A cysteine, the only one in the target sequence, sits on a helix at the binding site of this CBS domain protein from Conexivisphaera calida.

Target: MEEVMTRSPPTVDPSKTLREAALLMASRQANFLLVVEDGRPLGIVTSMDMVVRGIARGLDVDRTPVRAVMSSPSYTASPTERLEEAAARMAKMRLRRLAVVDGEGHVVGVLTSDDIARWLAKTKGFQDALLNAICQYSEPPSEMPYM

Starting minibinder: DELTEKERKEVISNSASIYKKTKSYEKKGKLSSKSAKKAKKFFFDFLKILNPKYYEEFIKKIN

Modelled complex:
């Protein structure tokens, strides 16, 4: 996970305006921001969200907070989660982004569909690991861990 | 953030290779039909989410 994920994700406070979010997207050359409050992920706002949910609805970009147009809740992954399992979950749930959070629920990164794609471009040595994660292929049943 | 042309080609090529390995394992009895169906659905769903053109190229490459 940590070798593939984006470690410095673009973030924004939910109270920031749509204009402030757009300026941050421009300066970071990003098409999304993680919406984060007190280090915790609340949701994701994309440039399309601002167009469709903000501008198209006639909202005032200087007065409308990001929380009003963001997609919530923010779906998450652990930094210790296997990349293959996170990728399978993203595909199944049709998610382009997962906030990566530590054991206290604080954002430490973001995993994007582009991160997964770059990994697939380089994955010549990990094809069997990916198949196992997607399919649970060839593993015999084992006793469940207790606790 | 945007994939390069080289990365795009490698994503499609590696996805096709992994998918073909899935079919081989199913034929050899090393992968159940249910698991093979899950693997197929992963590549279809993921490549569609990533870029519909990549999905179309993947389909052509595995046929």
């Amino acid at each position: 996970m940590e070798e593939v994920m984006t470690r410095s994700p673009p973030t924004v406070d939910p109270s920031k305006t749509l204009r402030e979010a757009a300026l941050l997207m421009a300066s970071r050359q990003a098409n999304f921001l993680l919406v984060v409050e007190d280090g915790r992920p609340l949701g994701i706002v994309t440039s399309m969200d601002m167009v469709v949910r903000g501008i198209a609805r006639g909202l005032d970009v200087d007065r409308t907070p990001v929380r009003a147009v963001m997609s919530s809740p923010s779906y998450t992954a652990s930094p210790t989660e296997r990349l293959e399992e996170a990728a399978a979950r993203m595909a199944k749930m049709r998610l382009r982004r997962l906030a990566v959070v530590d054991g206290e629920g604080h954002v430490v990164g973001v995993l994007t569909s582009d991160d997964i794609a770059r990994w697939l471009a380089k994955t010549k040595g990990f094809q069997d690991a990916l198949l196992n994660a997607i399919c649970q292929y060839s593993e015999p049943p084992s006793e469940m861990p207790y606790m | 953030d945007e994939l390069t042309e080289k990365e795009r080609k490698e994503v499609i090529s590696n996805s096709a290779s992994i998918y073909k390995k899935t079919k081989s394992y199913e034929k050899k009895g090393k992968l159940s039909s249910k698991s093979a169906k899950k693997a197929k659905k992963f590549f279809f769903d993921f490549l569609k989410i990533l870029n519909p053109k990549y999905y179309e190229e993947f389909i052509k490459k595995i046929n």

The structures here are modeled, so every effect on binding is a prediction. Substitutions are always in the 63-residue binder, and residues with higher numbers belong to the target. Each mutant is made from, and compared with, the template, meaning the best design so far.

What happens on changing glutamate 7 to aspartate and isoleucine 18 to aspartate?

Result: Computed binding goes down. In the template's first helix, Glu7 forms a salt bridge with target Arg118, and Ile18 rests against Gln127 and Leu131. The mutant cannot be placed reliably, but a shorter acid or a charge beside leucine could be responsible.

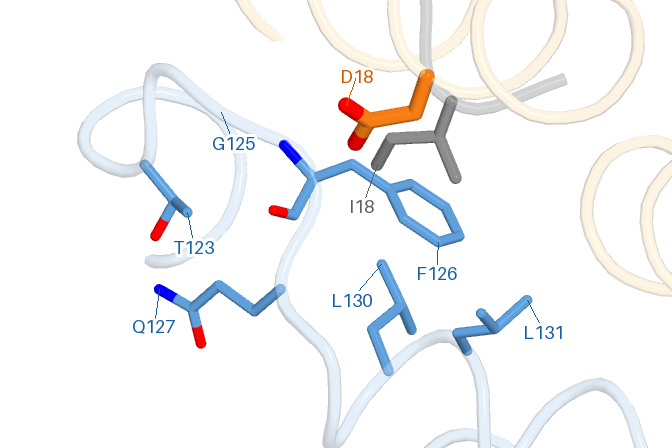
Isoleucine 18 to aspartate near Gln127 and Leu131, with the old side chain gray, the new one orange and target residues blue. These views use one predicted model apiece and draw its polar contacts as dashes; a bond that most other predictions lack is treated as absent in the text.

What about leucine 31 to glutamate with phenylalanine 42 to leucine?

Result: The pair sends computed binding down, and the docking is uncertain. Loop residue Leu31 originally meets target Tyr137, while second-helix Phe42 covers Ala87, Ala88, Ala91 and Ile134. Either substitution might sacrifice nonpolar contact.

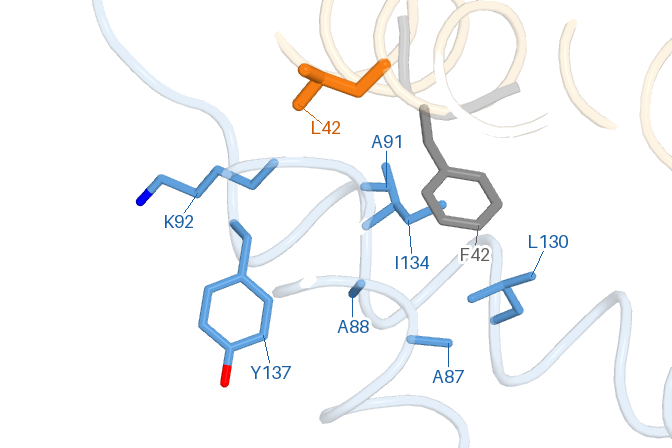
Phenylalanine 42 to leucine, with target Ala87, Ala88, Ala91 and Ile134.

How do glutamate 7 to lysine, tyrosine 25 to glutamine and alanine 39 to serine fare?

Result: Computed binding moves down, with no dependable model of the complex. Lysine may repel target Arg118, and glutamine may miss Tyr25's hydrogen bond to Asp128. Ala39 has little contact to lose.

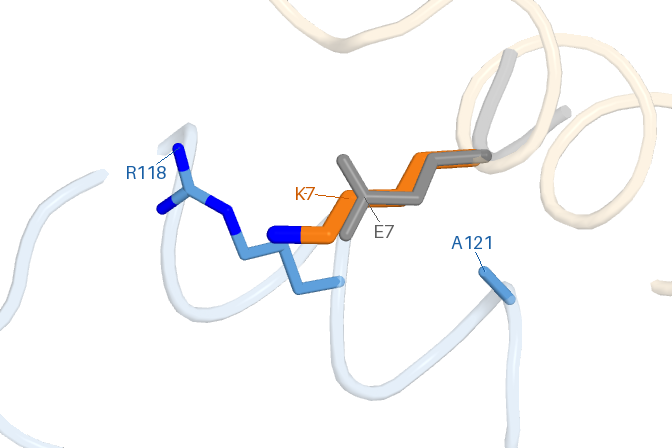
Glutamate 7 to lysine, overlaid on the template's pose beside target Arg118 and Ala121.

What follows from leucine 3 to phenylalanine and phenylalanine 42 to glutamate?

Result: Down goes computed binding. The template's Leu3 lies against target Ala117 and Arg118. Although the mutant's placement is unresolved, a ring might crowd that spot, and glutamate probably suits Phe42's nonpolar patch poorly.

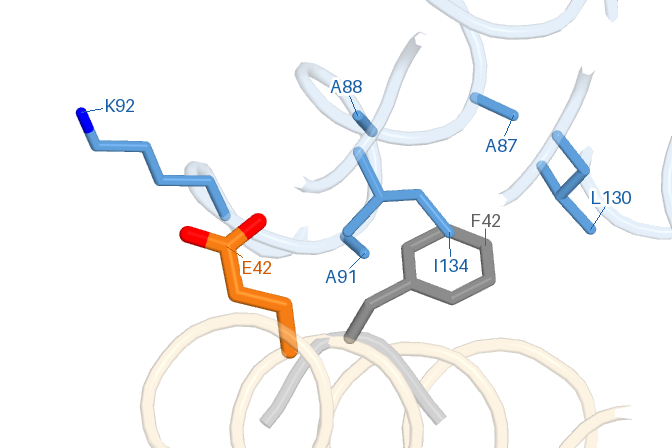
Phenylalanine 42 to glutamate, overlaid on the template's pose near target Ala87, Ala88 and Ile134.

What do glutamate 2 to asparagine and isoleucine 49 to glutamate do?

Result: Computed binding goes up, and this mutant becomes the template. Asn2 makes backbone hydrogen bonds to target Asp114 and Arg118, which Glu2 only grazes. Glu49 gives up packing against Ala91 and Arg94 but keeps the backbone hydrogen bond to Arg96 and adds a salt bridge there. Either substitution could supply the gain.

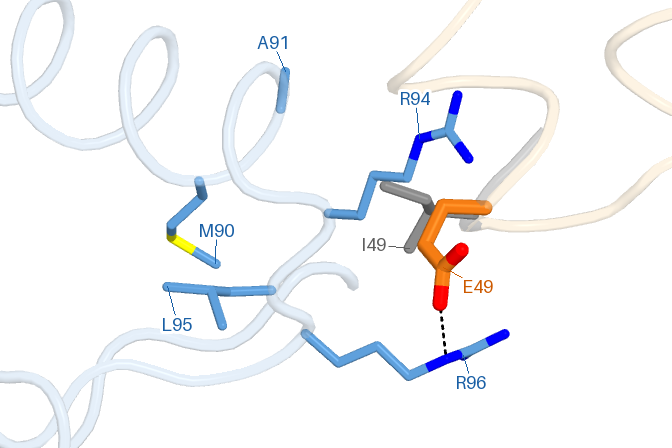
Isoleucine 49 to glutamate, with target Ala91, Arg94 and Arg96.

What comes of valine 11 to alanine, isoleucine 18 to threonine and threonine 22 to methionine?

Result: Together they take computed binding down. In the template, these first-helix positions touch target Ala117, Leu120, Ala121, Gln127 and Leu131. Packing may suffer, but without a trustworthy structure the cause stays open.

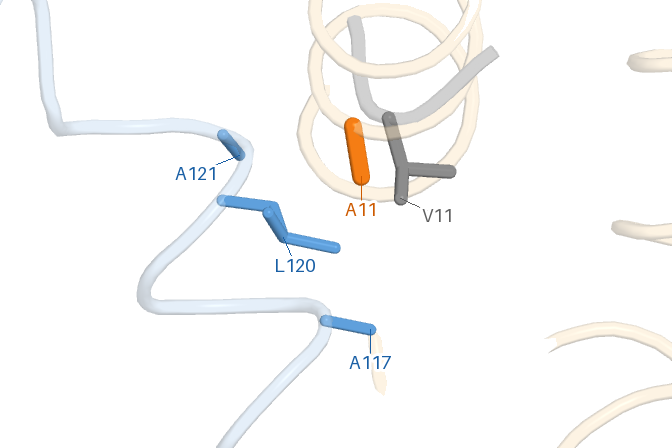
Valine 11 to alanine, with target Ala117, Leu120 and Ala121.

How about aspartate 1 to serine with threonine 22 to alanine?

Result: Computed binding moves up, and both are kept. Ser1 hydrogen-bonds to target Asp114, plausibly an easier partnership than two acids. Ala22 preserves the contact with Leu131, and binder Lys21 regains a salt bridge to Asp128 that the previous template lacks.

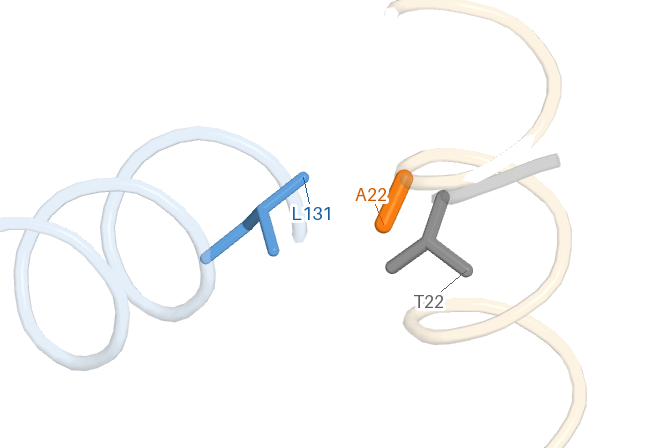
Threonine 22 to alanine beside target Leu131.

What does glutamate 49 to leucine do alone?

Result: It sends computed binding up and joins the template. Leu49 forfeits the salt bridge but nestles against the target's Arg94, Leu95 and Arg96 loop, retaining the backbone hydrogen bond. Arginine has a hydrocarbon stem, and packing here seems worth more than charge pairing.

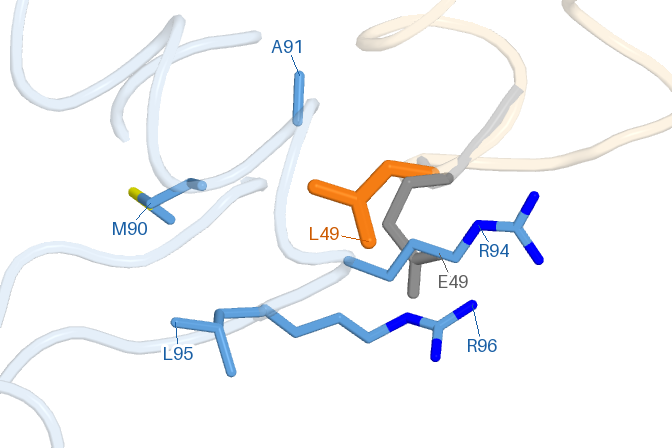
Glutamate 49 to leucine, with target Arg94, Leu95 and Arg96.

What happens with valine 11 to isoleucine and phenylalanine 42 to leucine?

Result: Computed binding goes far down, and no reliable arrangement emerges. Isoleucine may crowd target Ala117 and Ala121, while leucine may fail to span Ala87, Ala88 and Ile134. Both Leu42 mutants lose, though neither isolates that substitution.

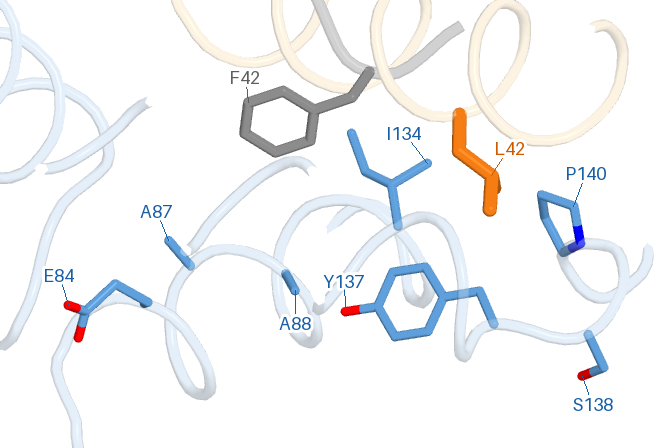
Phenylalanine 42 to leucine, with target Ala87, Ala88 and Ile134.

How do serine 1 to asparagine, asparagine 2 to glycine and phenylalanine 42 to glycine fare?

Result: They drive computed binding sharply down. The binder's first two residues lose their hydrogen bonds to target Asp114 and Arg118. Gly42, lacking a side chain, scarcely reaches Ile134 and abandons Ala87 and Ala88. Both regions may contribute.

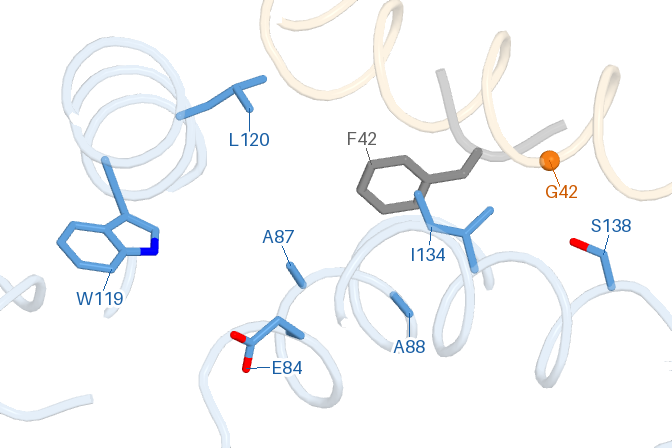
Phenylalanine 42 to glycine, with target Ala87, Ala88, Ile134 and Ser138.

What is the effect of glutamate 7 to proline?

Result: Computed binding goes down steeply. The salt bridge to target Arg118 disappears, along with that arginine's contacts to binder Asn2 and Leu3. Proline lacks both the charge and a backbone amide hydrogen, so it may also unsettle the helix.

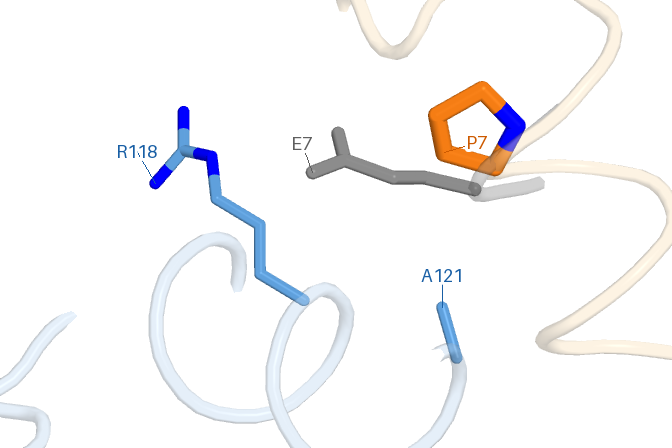
Glutamate 7 to proline, with target Arg118 and Ala121.

And asparagine 51 to glycine?

Result: Up goes computed binding, so Gly51 is carried forward. Neither residue at this loop position touches the target consistently, leaving the gain unexplained by contacts.

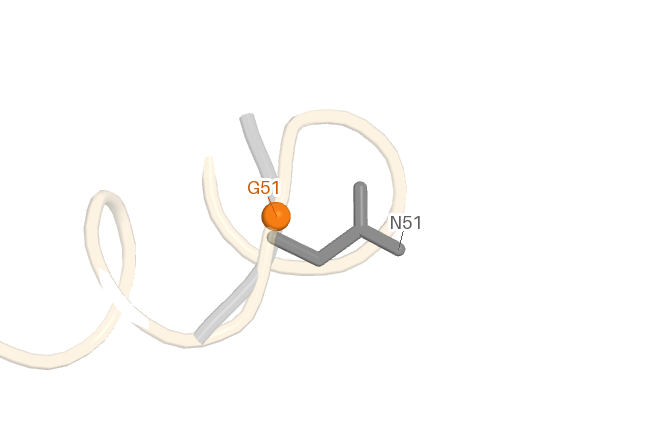
Asparagine 51 to glycine, with no target residue near enough to draw.

What follows from lysine 21 to valine, alanine 22 to glutamate and lysine 38 to glycine?

Result: This mutant's computed binding goes down. Removing the lysines breaks salt bridges to target Asp128 and Glu139, plus Lys38's hydrogen bond to the Cys135 backbone. Glu22 touches Phe126 and Leu131, apparently without making up the difference.

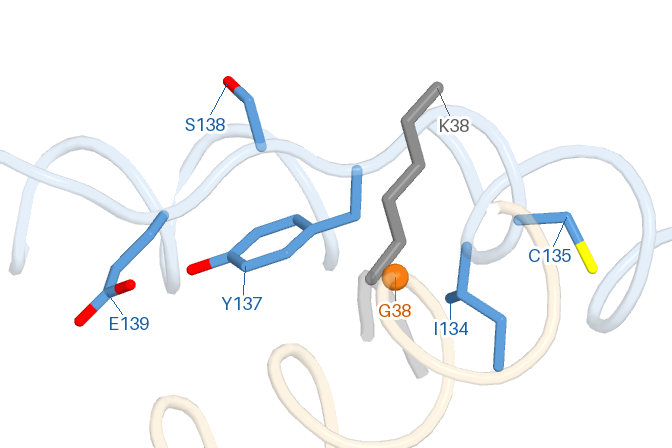
Lysine 38 to glycine, with target Cys135 and Glu139.

What about leucine 3 to lysine with phenylalanine 46 to histidine?

Result: Computed binding goes a long way down. Lys3 lets go of target Asp114, Ala117 and Arg118, and binder Glu7 loses its salt bridge. His46 keeps Ile116 and reaches Ala87 but loses Ala91, Ser113 and Leu120. Both sites probably prefer nonpolar side chains.

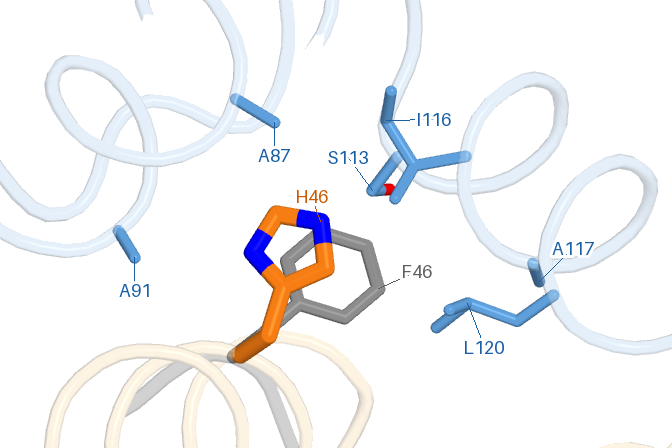
Phenylalanine 46 to histidine, with target Ala87, Ser113, Ile116 and Leu120.

What comes of glutamate 7 to lysine, glutamate 10 to proline and lysine 38 to histidine?

Result: The combination brings computed binding down. Their respective salt bridges to target Arg118, Lys124 and Glu139 vanish, although His38 still holds Cys135. Lost charge pairing is a likely cause, perhaps alongside helix strain from proline.

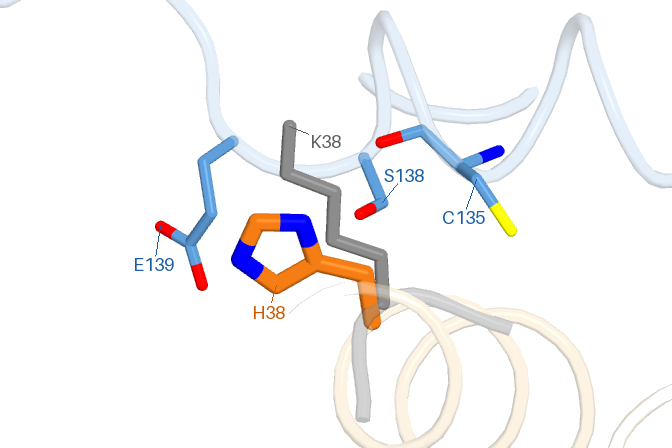
Lysine 38 to histidine, with target Cys135, Ser138 and Glu139.

What does leucine 50 to serine do?

Result: Computed binding goes down markedly. Second-helix Leu50 leans on target Ser113 and Ala117, whereas serine makes no lasting contact, presumably being too short and polar.

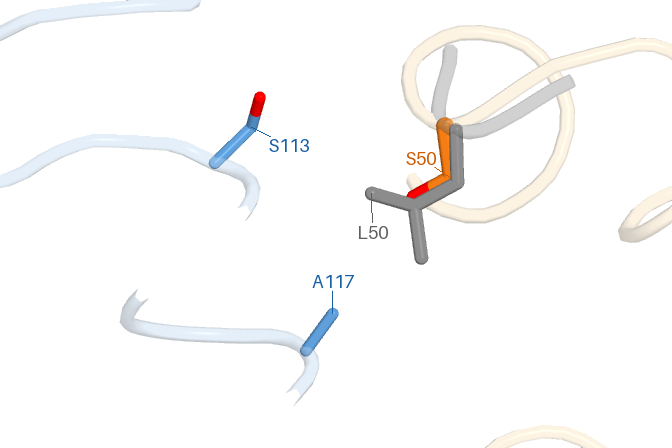
Leucine 50 to serine, with target Ser113 and Ala117.

How do valine 11 to alanine, serine 35 to asparagine and lysine 41 to serine fare?

Result: Computed binding goes up, and all three are kept. Ala11 retains only target Ala121, Asn35 stays against Cys135, and Ser41 newly meets Pro141. Binder Asn14 also gains a hydrogen bond to Thr123. No substitution can be credited alone, but Ala11, present in an earlier losing mutant, is tolerated here.

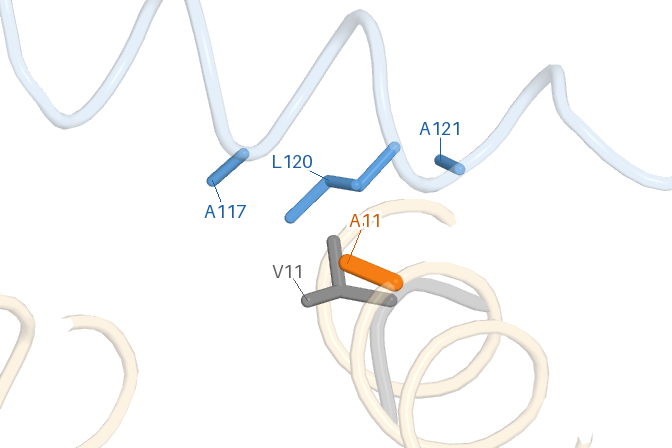
Valine 11 to alanine beside target Ala117, Leu120 and Ala121.

This last mutant is the best overall, with computed binding far above the start. It carries Ser1, Asn2, Ala11, Ala22, Asn35, Ser41, Leu49 and Gly51.

Final design: SNLTEKERKEAISNSASIYKKAKSYEKKGKLSSKNAKKAKSFFFDFLKLLGPKYYEEFIKKIN

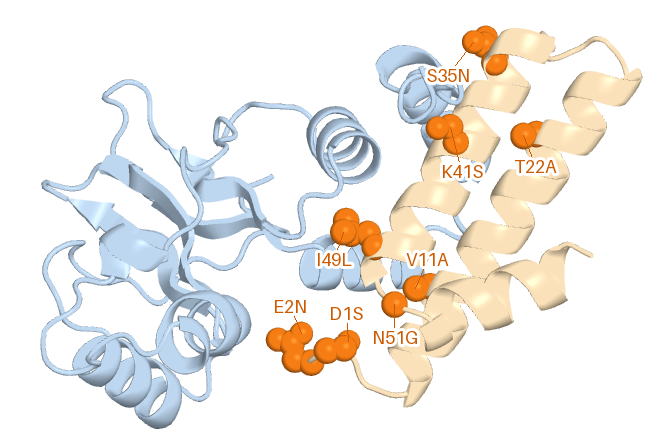
The final complex, with the target pale blue, the binder pale orange and side chains that differ from the start as orange spheres.

The predictions favor a nonpolar face on the binder's second helix: Phe42 over the target's alanines and Ile134, Phe46 against Ile116 and Leu120, Leu49 along the Arg94 to Arg96 loop, and Leu50 on Ser113 and Ala117. Single substitutions support the two leucines, while the case for the rings rests on combined changes.

Around that face, they favor Ser1 and Asn2 hydrogen-bonding to the target's Asp114 and Arg118 region, nonpolar Leu3 and Ile18, acidic Glu7 opposite Arg118, and lysines at 21 and 38 beside Asp128 and Cys135. Alanine suffices at 11 and 22. They disfavor proline at 7 and serine at 50 and, less certainly, reversing the charge at 7 or putting smaller or polar side chains at 18, 42 and 46.